The binder covers a mostly helical surface of a DUF3263 domain-containing protein from Microbacterium, where small and hydrophobic side chains lie among charged ones. It is an antibody Fv, numbered sequentially along each chain. The structures, and every verdict on whether binding improves, weakens or holds, come from computation rather than measurement.

Target: MSPAELLAFEAANPGWSSNKEMRIRRELQVTPPRYLQLLLRAADSTEGMLADPITARLVRSPGRRARVAAQR

Starting design: VH: EVQLVQSGAEVKKPGESLKISCKGSGYTIEYYLMHWVRQAPGQRLEWMGSILGEFGLTAYNQKFKDRFVFSLDTSVSTAYLQISSLKAEDTAVYYCARTETTWLLYWGQGTTVTVSS VL: DIQMTQSPSSVSASVGDRVTITCSASQGFRYKLNWYQQKPGKAPKLLIYHGSTLQSGVPSRFSGSGSGTDFTLTISSLQPEDFATYYCQYLSGTQWTFGGGTKLEIK

A model of the two together, with the target as the first chain:
Amino acid sequence: MSPAELLAFEAANPGWSSNKEMRIRRELQVTPPRYLQLLLRAADSTEGMLADPITARLVRSPGRRARVAAQR
Amino acid sequence: EVQLVQSGAEVKKPGESLKISCKGSGYTIEYYLMHWVRQAPGQRLEWMGSILGEFGLTAYNQKFKDRFVFSLDTSVSTAYLQISSLKAEDTAVYYCARTETTWLLYWGQGTTVTVSS
Amino acid sequence: DIQMTQSPSSVSASVGDRVTITCSASQGFRYKLNWYQQKPGKAPKLLIYHGSTLQSGVPSRFSGSGSGTDFTLTISSLQPEDFATYYCQYLSGTQWTFGGGTKLEIK
């Protein structure tokens, strides 16, 4: 799963819901907690920023980081 | 309203250099990817590369890693494409384009460059 | 890196016809595939993003679909203003690859 793919999925599926969790499992074939870990790394990566700096910036925001931390 | 306005047409000789400008208005230029796309006469669109001012990041299509340099001047909200050692095959229309997220939504009008003896 | 094939390279059609243009990518992911229209002497214009989402202001006769590595752009009933060149575009890593283009000409 590349940073570009993670950020593109996040941009197309904003927010958080059980429907999004089902799409994560079905379309990305990872667990929702794993997706959030990968997404945070993608948003902090050079590849992610050069793919979608807007979504990367939203993912790095304090509210989004707190949700990722809570998944641990 | 987001607008991208490019500098005017250029006629150059082989071996010369040029610098195309792309002035962005209606947004903060350093927070968005600015792309350069080339189209030789009668040919397909070619992605040349991108620049993100926020972190000074660039990506180049391997074909354009030599002789082509992207830069930004945030004080005048302008992106630049510099081409050195011009060749006849550099004859093309050069576009700047800005992403929304992962698509190219706003395009400059294009800058026609002709390189001939 | 990514291999993209856009077909056909050209198509001749009449006003009112249904036209389908195909783009195949070796690593398909619909959220990274976009479609553009370009008229002679003009910059490209975004039609569809994320494989199937219609950009604001684009007529509903345009639609996009995709399955796996294959994506299509369909124009359900051609209008005179639709004669142009169409490009798919895919984002792989940091690389933004355009398809070879499809020139749609009046029959």
């Amino acid at each position: 799963m590349s940073p570009a793919e993670l950020l593109a999925f996040e941009a197309a599926n904003p927010g958080w819901s059980s429907n999004k969790e089902m799409r994560i499992r079905r379309e990305l074939q990872v667990t929702p907690p794993r997706y959030l870990q990968l997404l945070l790394r993608a948003a902090d990566s050079t590849e992610g920023m050069l793919a979608d700096p807007i979504t990367a910036r939203l993912v790095r925001s304090p509210g989004r980081r707190a949700r990722v931390a809570a998944q641990r | 309203e987001v607008q991208l306005v490019q500098s005017g047409a250029e006629v150059k000789k082989p071996g010369e250099s040029l610098k195309i400008s792309c002035k962005g208005s209606g947004y903060t230029i350093e927070y968005y990817l600015m792309h350069w796309v080339r189209q030789a006469p009668g040919q397909r669109l070619e992605w040349m590369g991108s620049i993100l001012g926020e972190f000074g990041l660039t990506a180049y299509n391997q074909k354009f890693k030599d002789r082509f340099v992207f830069s930004l001047d945030t004080s005048v909200s302008t992106a630049y494409l510099q081409i050195s050692s011009l060749k006849a095959e550099d004859t093309a229309v050069y576009y700047c384009a800005r992403t929304e997220t992962t698509w190219l939504l706003y395009w400059g009008q294009g800058t026609t460059v002709t390189v001939s003896s | 890196d990514i291999q993209m094939t856009q077909s056909p390279s050209s198509v001749s059609a009449s006003v009112g016809d249904r036209v389908t243009i195909t783009c195949s990518a070796s690593q398909g992911f619909r959220y990274k595939l976009n479609w553009y229209q370009q008229k002679p002497g003009k910059a490209p214009k975004l039609l569809i993003y994320h494989g199937s989402t219609l950009q604001s202001g684009v007529p509903s006769r345009f639609s996009g679909s995709g399955s796996g590595t294959d994506f299509t752009l369909t124009i359900s009933s051609l209008q005179p203003e639709d004669f142009a060149t169409y490009y798919c575009q895919y984002l792989s890593g940091t690389q933004w690859t355009f398809g070879g283009g499809t020139k749609l000409e009046i029959k």

What happens when heavy Glu100 is changed to Leu?

Prediction: Affinity falls, and the starting design remains the working design. Both side chains only graze target Ile54, so the contacts do not explain the loss.

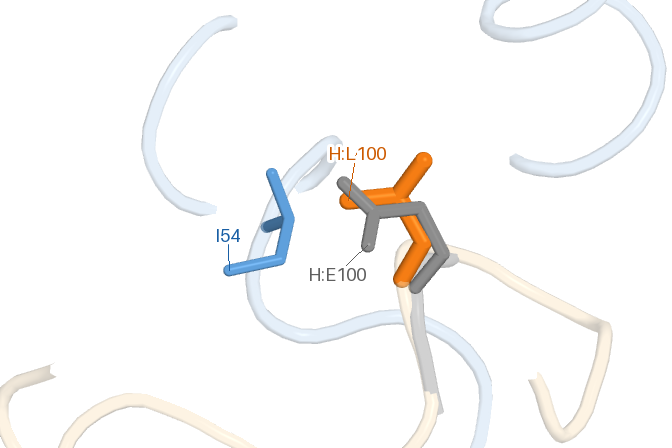
Heavy Glu100 to Leu near target Ile54, with the old side chain gray, the new one orange and target residues blue. The close-ups each come from a single predicted structure, whose polar contacts are dashed; only those that persist from model to model count as bonds in the text.

What about heavy Tyr31 to Lys with heavy Thr101 to Ser?

Prediction: Affinity rises, and both mutations enter the working design. In CDR-H3, Thr101 rested against target Ala11 and Asp52, whereas Ser hydrogen bonds to Asp52. Lys31 keeps the backbone hydrogen bond to target Arg57 but brings a like charge close. Serine seems the likelier contributor, though this trial cannot separate them.

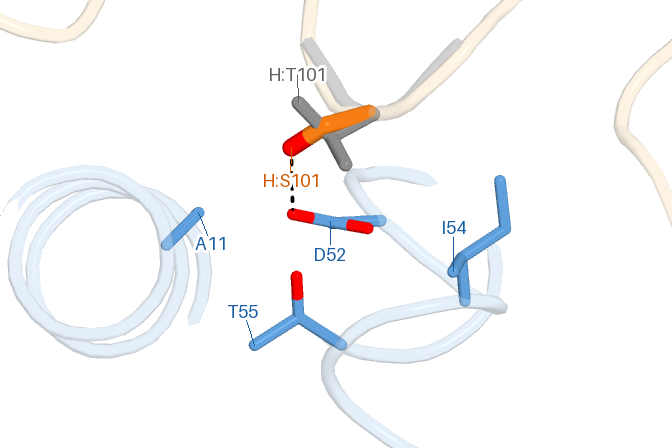
Heavy Thr101 to Ser beside target Ala11, Asp52, Ile54 and Thr55.

How does heavy Leu52 to Gly fare alongside heavy Glu54 to Lys?

Prediction: Affinity falls sharply, and no reliable binding pose emerges. These CDR-H2 residues supplied packing against target Met49 and Pro53 and a salt bridge to Arg57. Glycine removes the packing side chain and lysine reverses the charge, so either could be responsible.

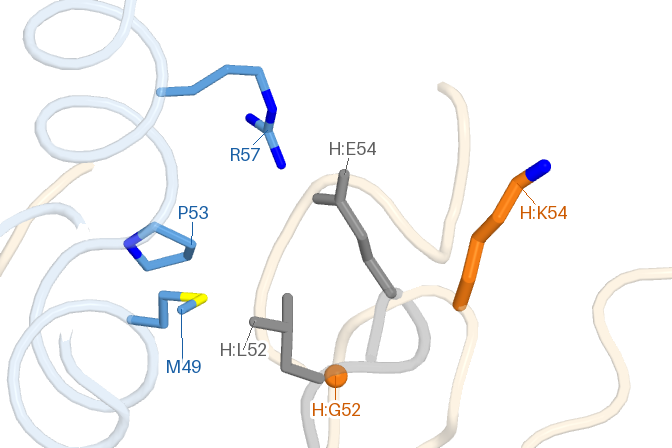
Heavy Leu52 to Gly and Glu54 to Lys, overlaid on the earlier pose with target Met49, Pro53 and Arg57.

What follows from heavy Phe55 to Ile with heavy Ala59 to Ile?

Prediction: There is a large fall in affinity, and the binder's placement becomes uncertain. Phe55 lay against target Met49, and Ala59 against Leu50. Both sites stay hydrophobic, so the trouble may be shape, as isoleucine branches close to the backbone.

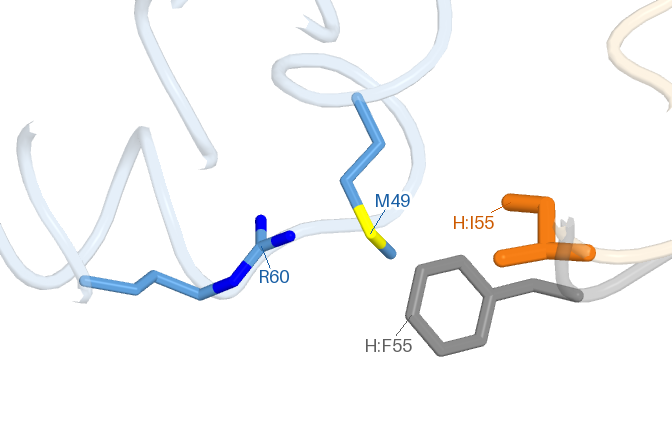
Heavy Phe55 to Ile with target Met49 and Arg60.

How do heavy Tyr32 to Trp and heavy Leu33 to Val affect binding?

Prediction: Affinity falls. In CDR-H1, Trp32 meets target Ile54 as tyrosine did, while the shorter Val33 retains Leu50 and Pro53 but loses Ala51. Heavy Ala59 and Thr102 also lose contacts, suggesting a looser fit.

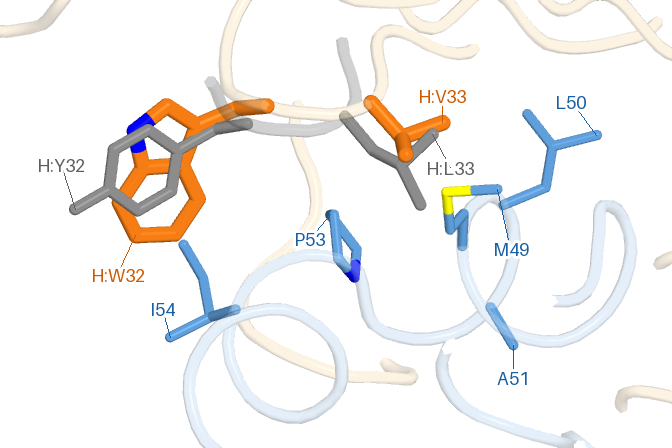
Heavy Leu33 to Val and Tyr32 to Trp beside target Met49, Leu50, Ala51, Pro53 and Ile54.

What does heavy Leu104 to Phe do?

Prediction: Affinity rises, so Phe104 joins the working design. Neither side chain has a steady hold on the target. However, light Trp96 gains contact with target Ala51 while light His50 loses Ala11, so the ring may act indirectly by adjusting neighboring loops.

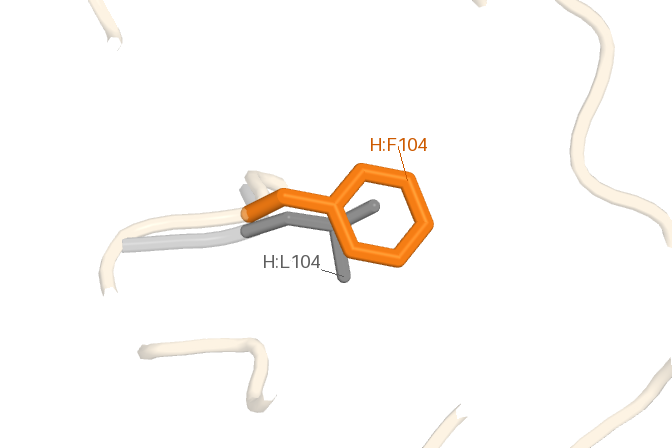
Heavy Leu104 to Phe, with no target residue near enough to draw.

What comes of heavy Leu57 to Asn together with light Gly93 to Gln?

Prediction: The pair brings a steep fall in affinity, with no dependable pose. Leu57 covered target Thr46, Met49 and Leu50, while Gly93 only brushed Ala4 and Ala51. Polar asparagine on that largely hydrophobic patch is a plausible cause, though untested alone.

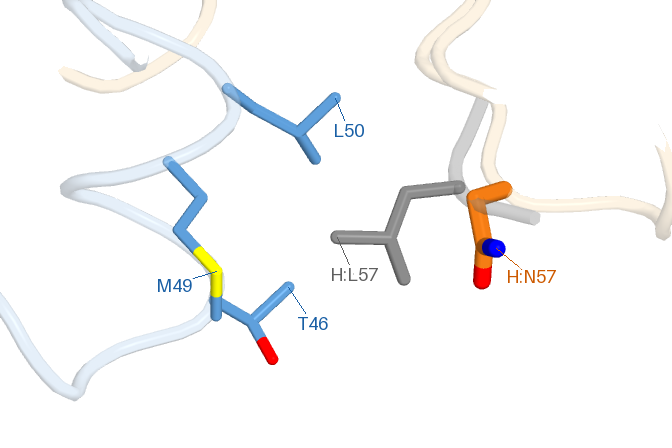
Heavy Leu57 to Asn, overlaid on the earlier pose with target Thr46, Met49 and Leu50.

What if light Tyr31 is changed to Lys?

Prediction: Affinity falls. This CDR-L1 tyrosine packed against target Ala8, Phe9 and Ala12 and hydrogen bonded to Arg23 and Glu27. Lysine instead forms a salt bridge with Glu5, and light Phe29 loses Glu5 and Leu28. One charge pair apparently cannot replace the ring and its hydroxyl.

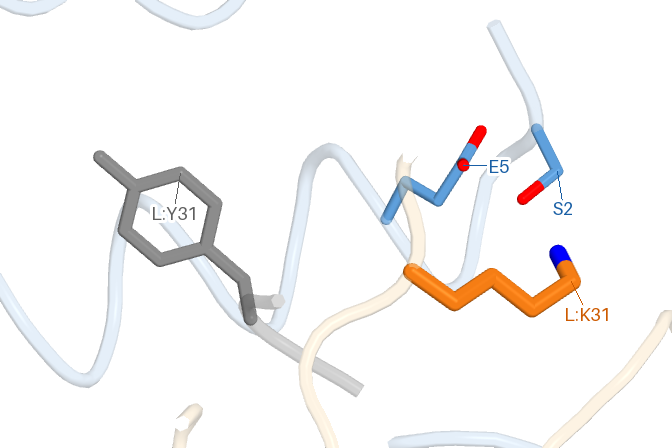
Light Tyr31 to Lys near target Ser2 and Glu5, with the old binder overlaid on the new pose.

Where do heavy Glu54 to Met and heavy Ser101 to Gly lead?

Prediction: They lead to a fall in affinity. The salt bridge to target Arg57 and the hydrogen bond to Asp52 both disappear, and heavy Lys31 also lets go of Arg57. These polar links probably matter, but their shares are unknown.

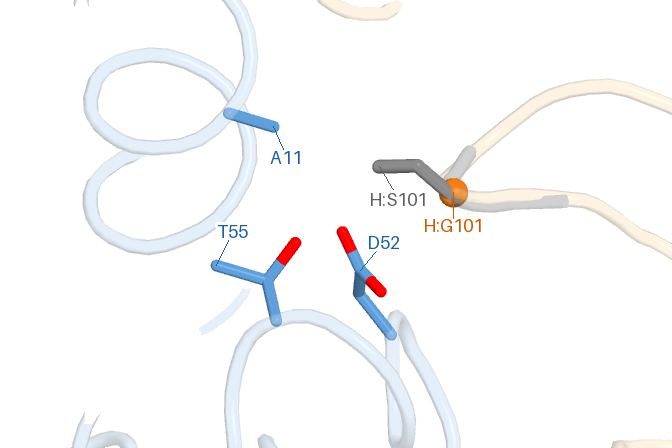
Heavy Ser101 to Gly beside target Ala11, Asp52 and Thr55.

How does heavy Ala59 to Arg perform with light Gly93 to Arg?

Prediction: Affinity falls. Arg59 still touches target Leu50, and Arg93, in CDR-L3, gains a salt bridge to Glu47. Light His50 picks up Ala8 and Phe9, but light Phe29 loses Glu5 and Leu28. That shift in light-chain packing may outweigh the new bridge.

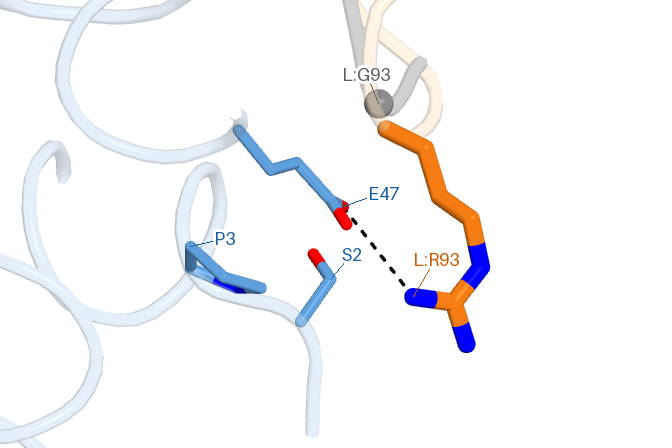
Light Gly93 to Arg near target Ser2, Pro3 and Glu47.

What is the effect of heavy Leu33 to Tyr plus heavy Ser101 to Asn?

Prediction: Affinity falls a long way, leaving no trustworthy pose. Leu33 fitted against target Leu50, Ala51 and Pro53, and Ser101 bonded to Asp52. Both replacements are larger and may crowd this short stretch.

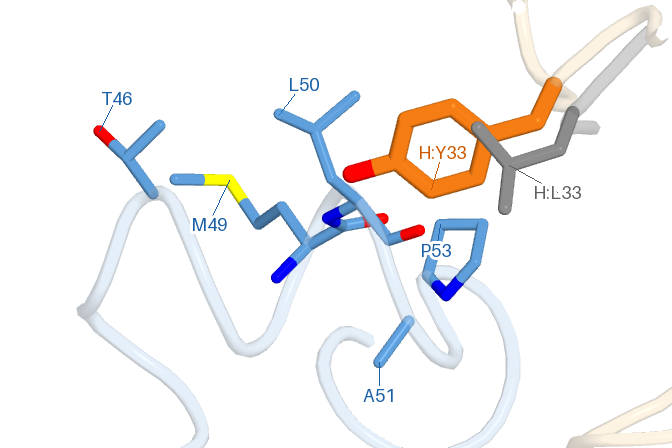
Heavy Leu33 to Tyr, overlaid on the earlier pose with target Thr46, Met49, Leu50, Ala51 and Pro53.

What happens with heavy Lys31 to Tyr and light Lys32 to Leu?

Prediction: A rise in affinity carries both into the working design. The restored tyrosine keeps the contacts with target Arg57 without the like charge. Leu32 covers Ala4, Glu5 and Ala8 as lysine did, and light His50 regains Ala11. Lysine's initial salt bridge to Glu5 was already absent, so a nonpolar residue may suit these alanines better. Either mutation could account for the gain.

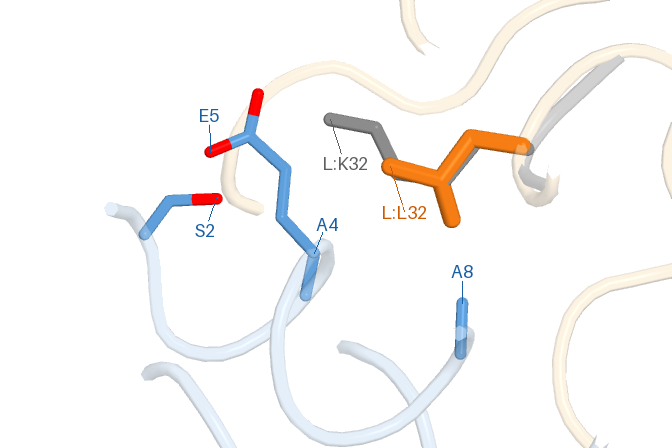
Light Lys32 to Leu beside target Ser2, Ala4, Glu5 and Ala8.

How does light Thr94 to Tyr compare?

Prediction: Affinity holds about steady, and Thr94 stays. Both residues lie against target Glu47 and Leu50, so the ring finds no new partner.

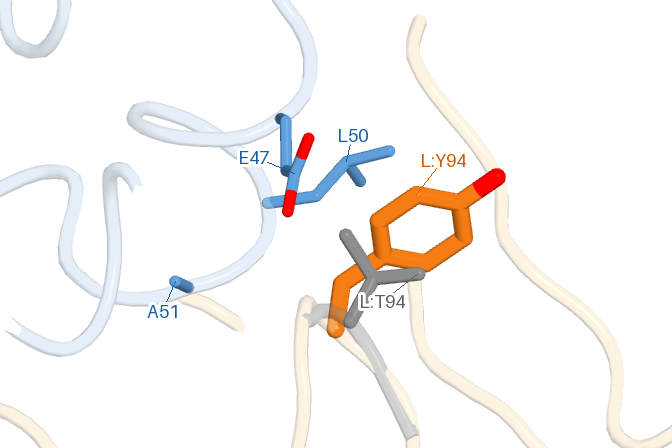
Light Thr94 to Tyr with target Glu47, Leu50 and Ala51.

What about heavy Tyr31 to Arg with heavy Ser101 to Thr?

Prediction: Affinity is little changed, and neither is kept. Arg31 preserves the backbone bond to target Arg57 despite their like charges. Thr101 trades the hydrogen bond to Asp52 for packing against Asp52 and Ile54, suggesting that serine's bond is replaceable here.

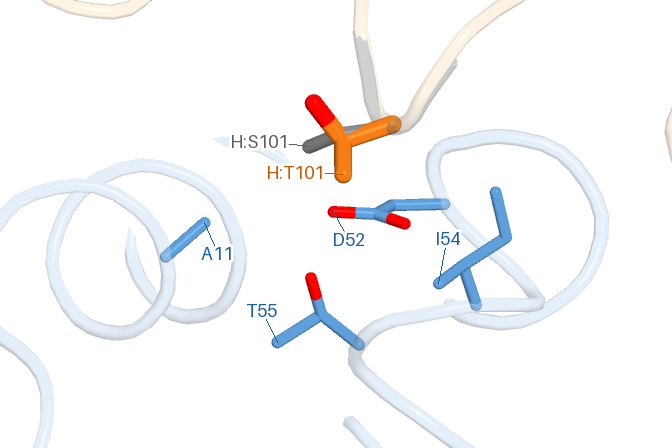
Heavy Ser101 to Thr beside target Ala11, Asp52, Ile54 and Thr55.

What does heavy Ser101 to Asp do?

Prediction: Affinity stays roughly level, and serine remains. Aspartate replaces the hydrogen bond to target Asp52 with one to Thr55, perhaps offsetting the like charge it places against Asp52. Light His50 loses Ala11.

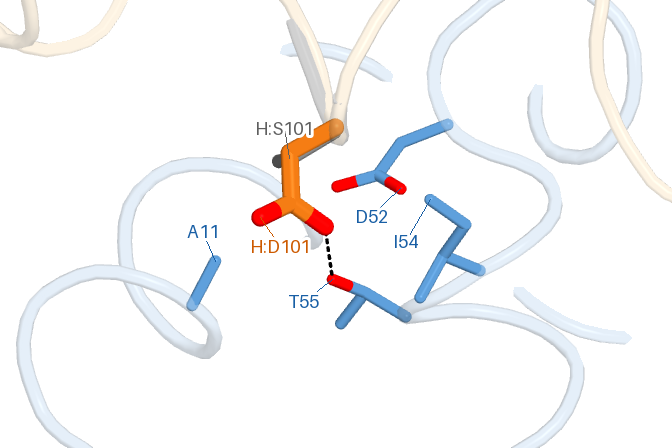
Heavy Ser101 to Asp beside target Ala11, Asp52, Ile54 and Thr55.

The best design overall carries heavy Thr101 to Ser, heavy Leu104 to Phe and light Lys32 to Leu. Its predicted affinity is far above the starting design's, and its interface is modelled with confidence.

Final design: VH: EVQLVQSGAEVKKPGESLKISCKGSGYTIEYYLMHWVRQAPGQRLEWMGSILGEFGLTAYNQKFKDRFVFSLDTSVSTAYLQISSLKAEDTAVYYCARTESTWFLYWGQGTTVTVSS VL: DIQMTQSPSSVSASVGDRVTITCSASQGFRYLLNWYQQKPGKAPKLLIYHGSTLQSGVPSRFSGSGSGTDFTLTISSLQPEDFATYYCQYLSGTQWTFGGGTKLEIK

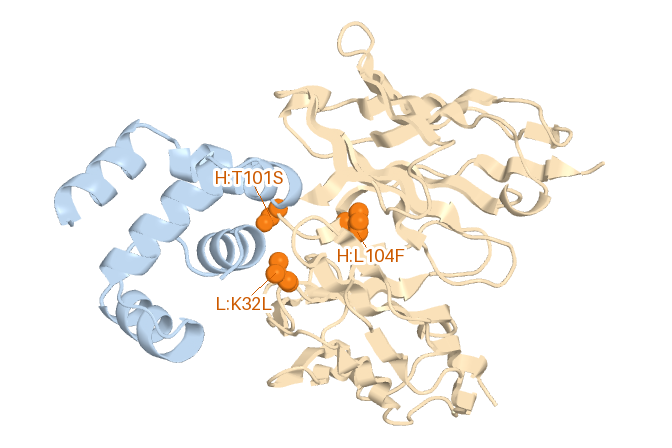
The final complex, with the target pale blue, the binder pale orange and side chains differing from the start as orange spheres.

For this target, the predictions favor close hydrophobic cover of Met49, Leu50, Ala51 and Pro53, supplied by heavy Leu33, Leu52, Phe55 and Leu57. Beside that patch, they favor acidic heavy Glu54 facing target Arg57 and a small polar residue at heavy 101, where Ser, Thr and Asp are all accommodated. Heavy 31 bonds through its backbone and accepts several side chains, while Phe at heavy 104 appears to help indirectly.

Along the target's first helix, the predictions favor aromatic light Tyr31 and Phe29, with light Leu32 against the alanines. They discourage trading this packing for new salt bridges. They also discourage shrinking, enlarging or adding polarity to the heavy chain's hydrophobic core contacts, although those mutations were only tried in pairs.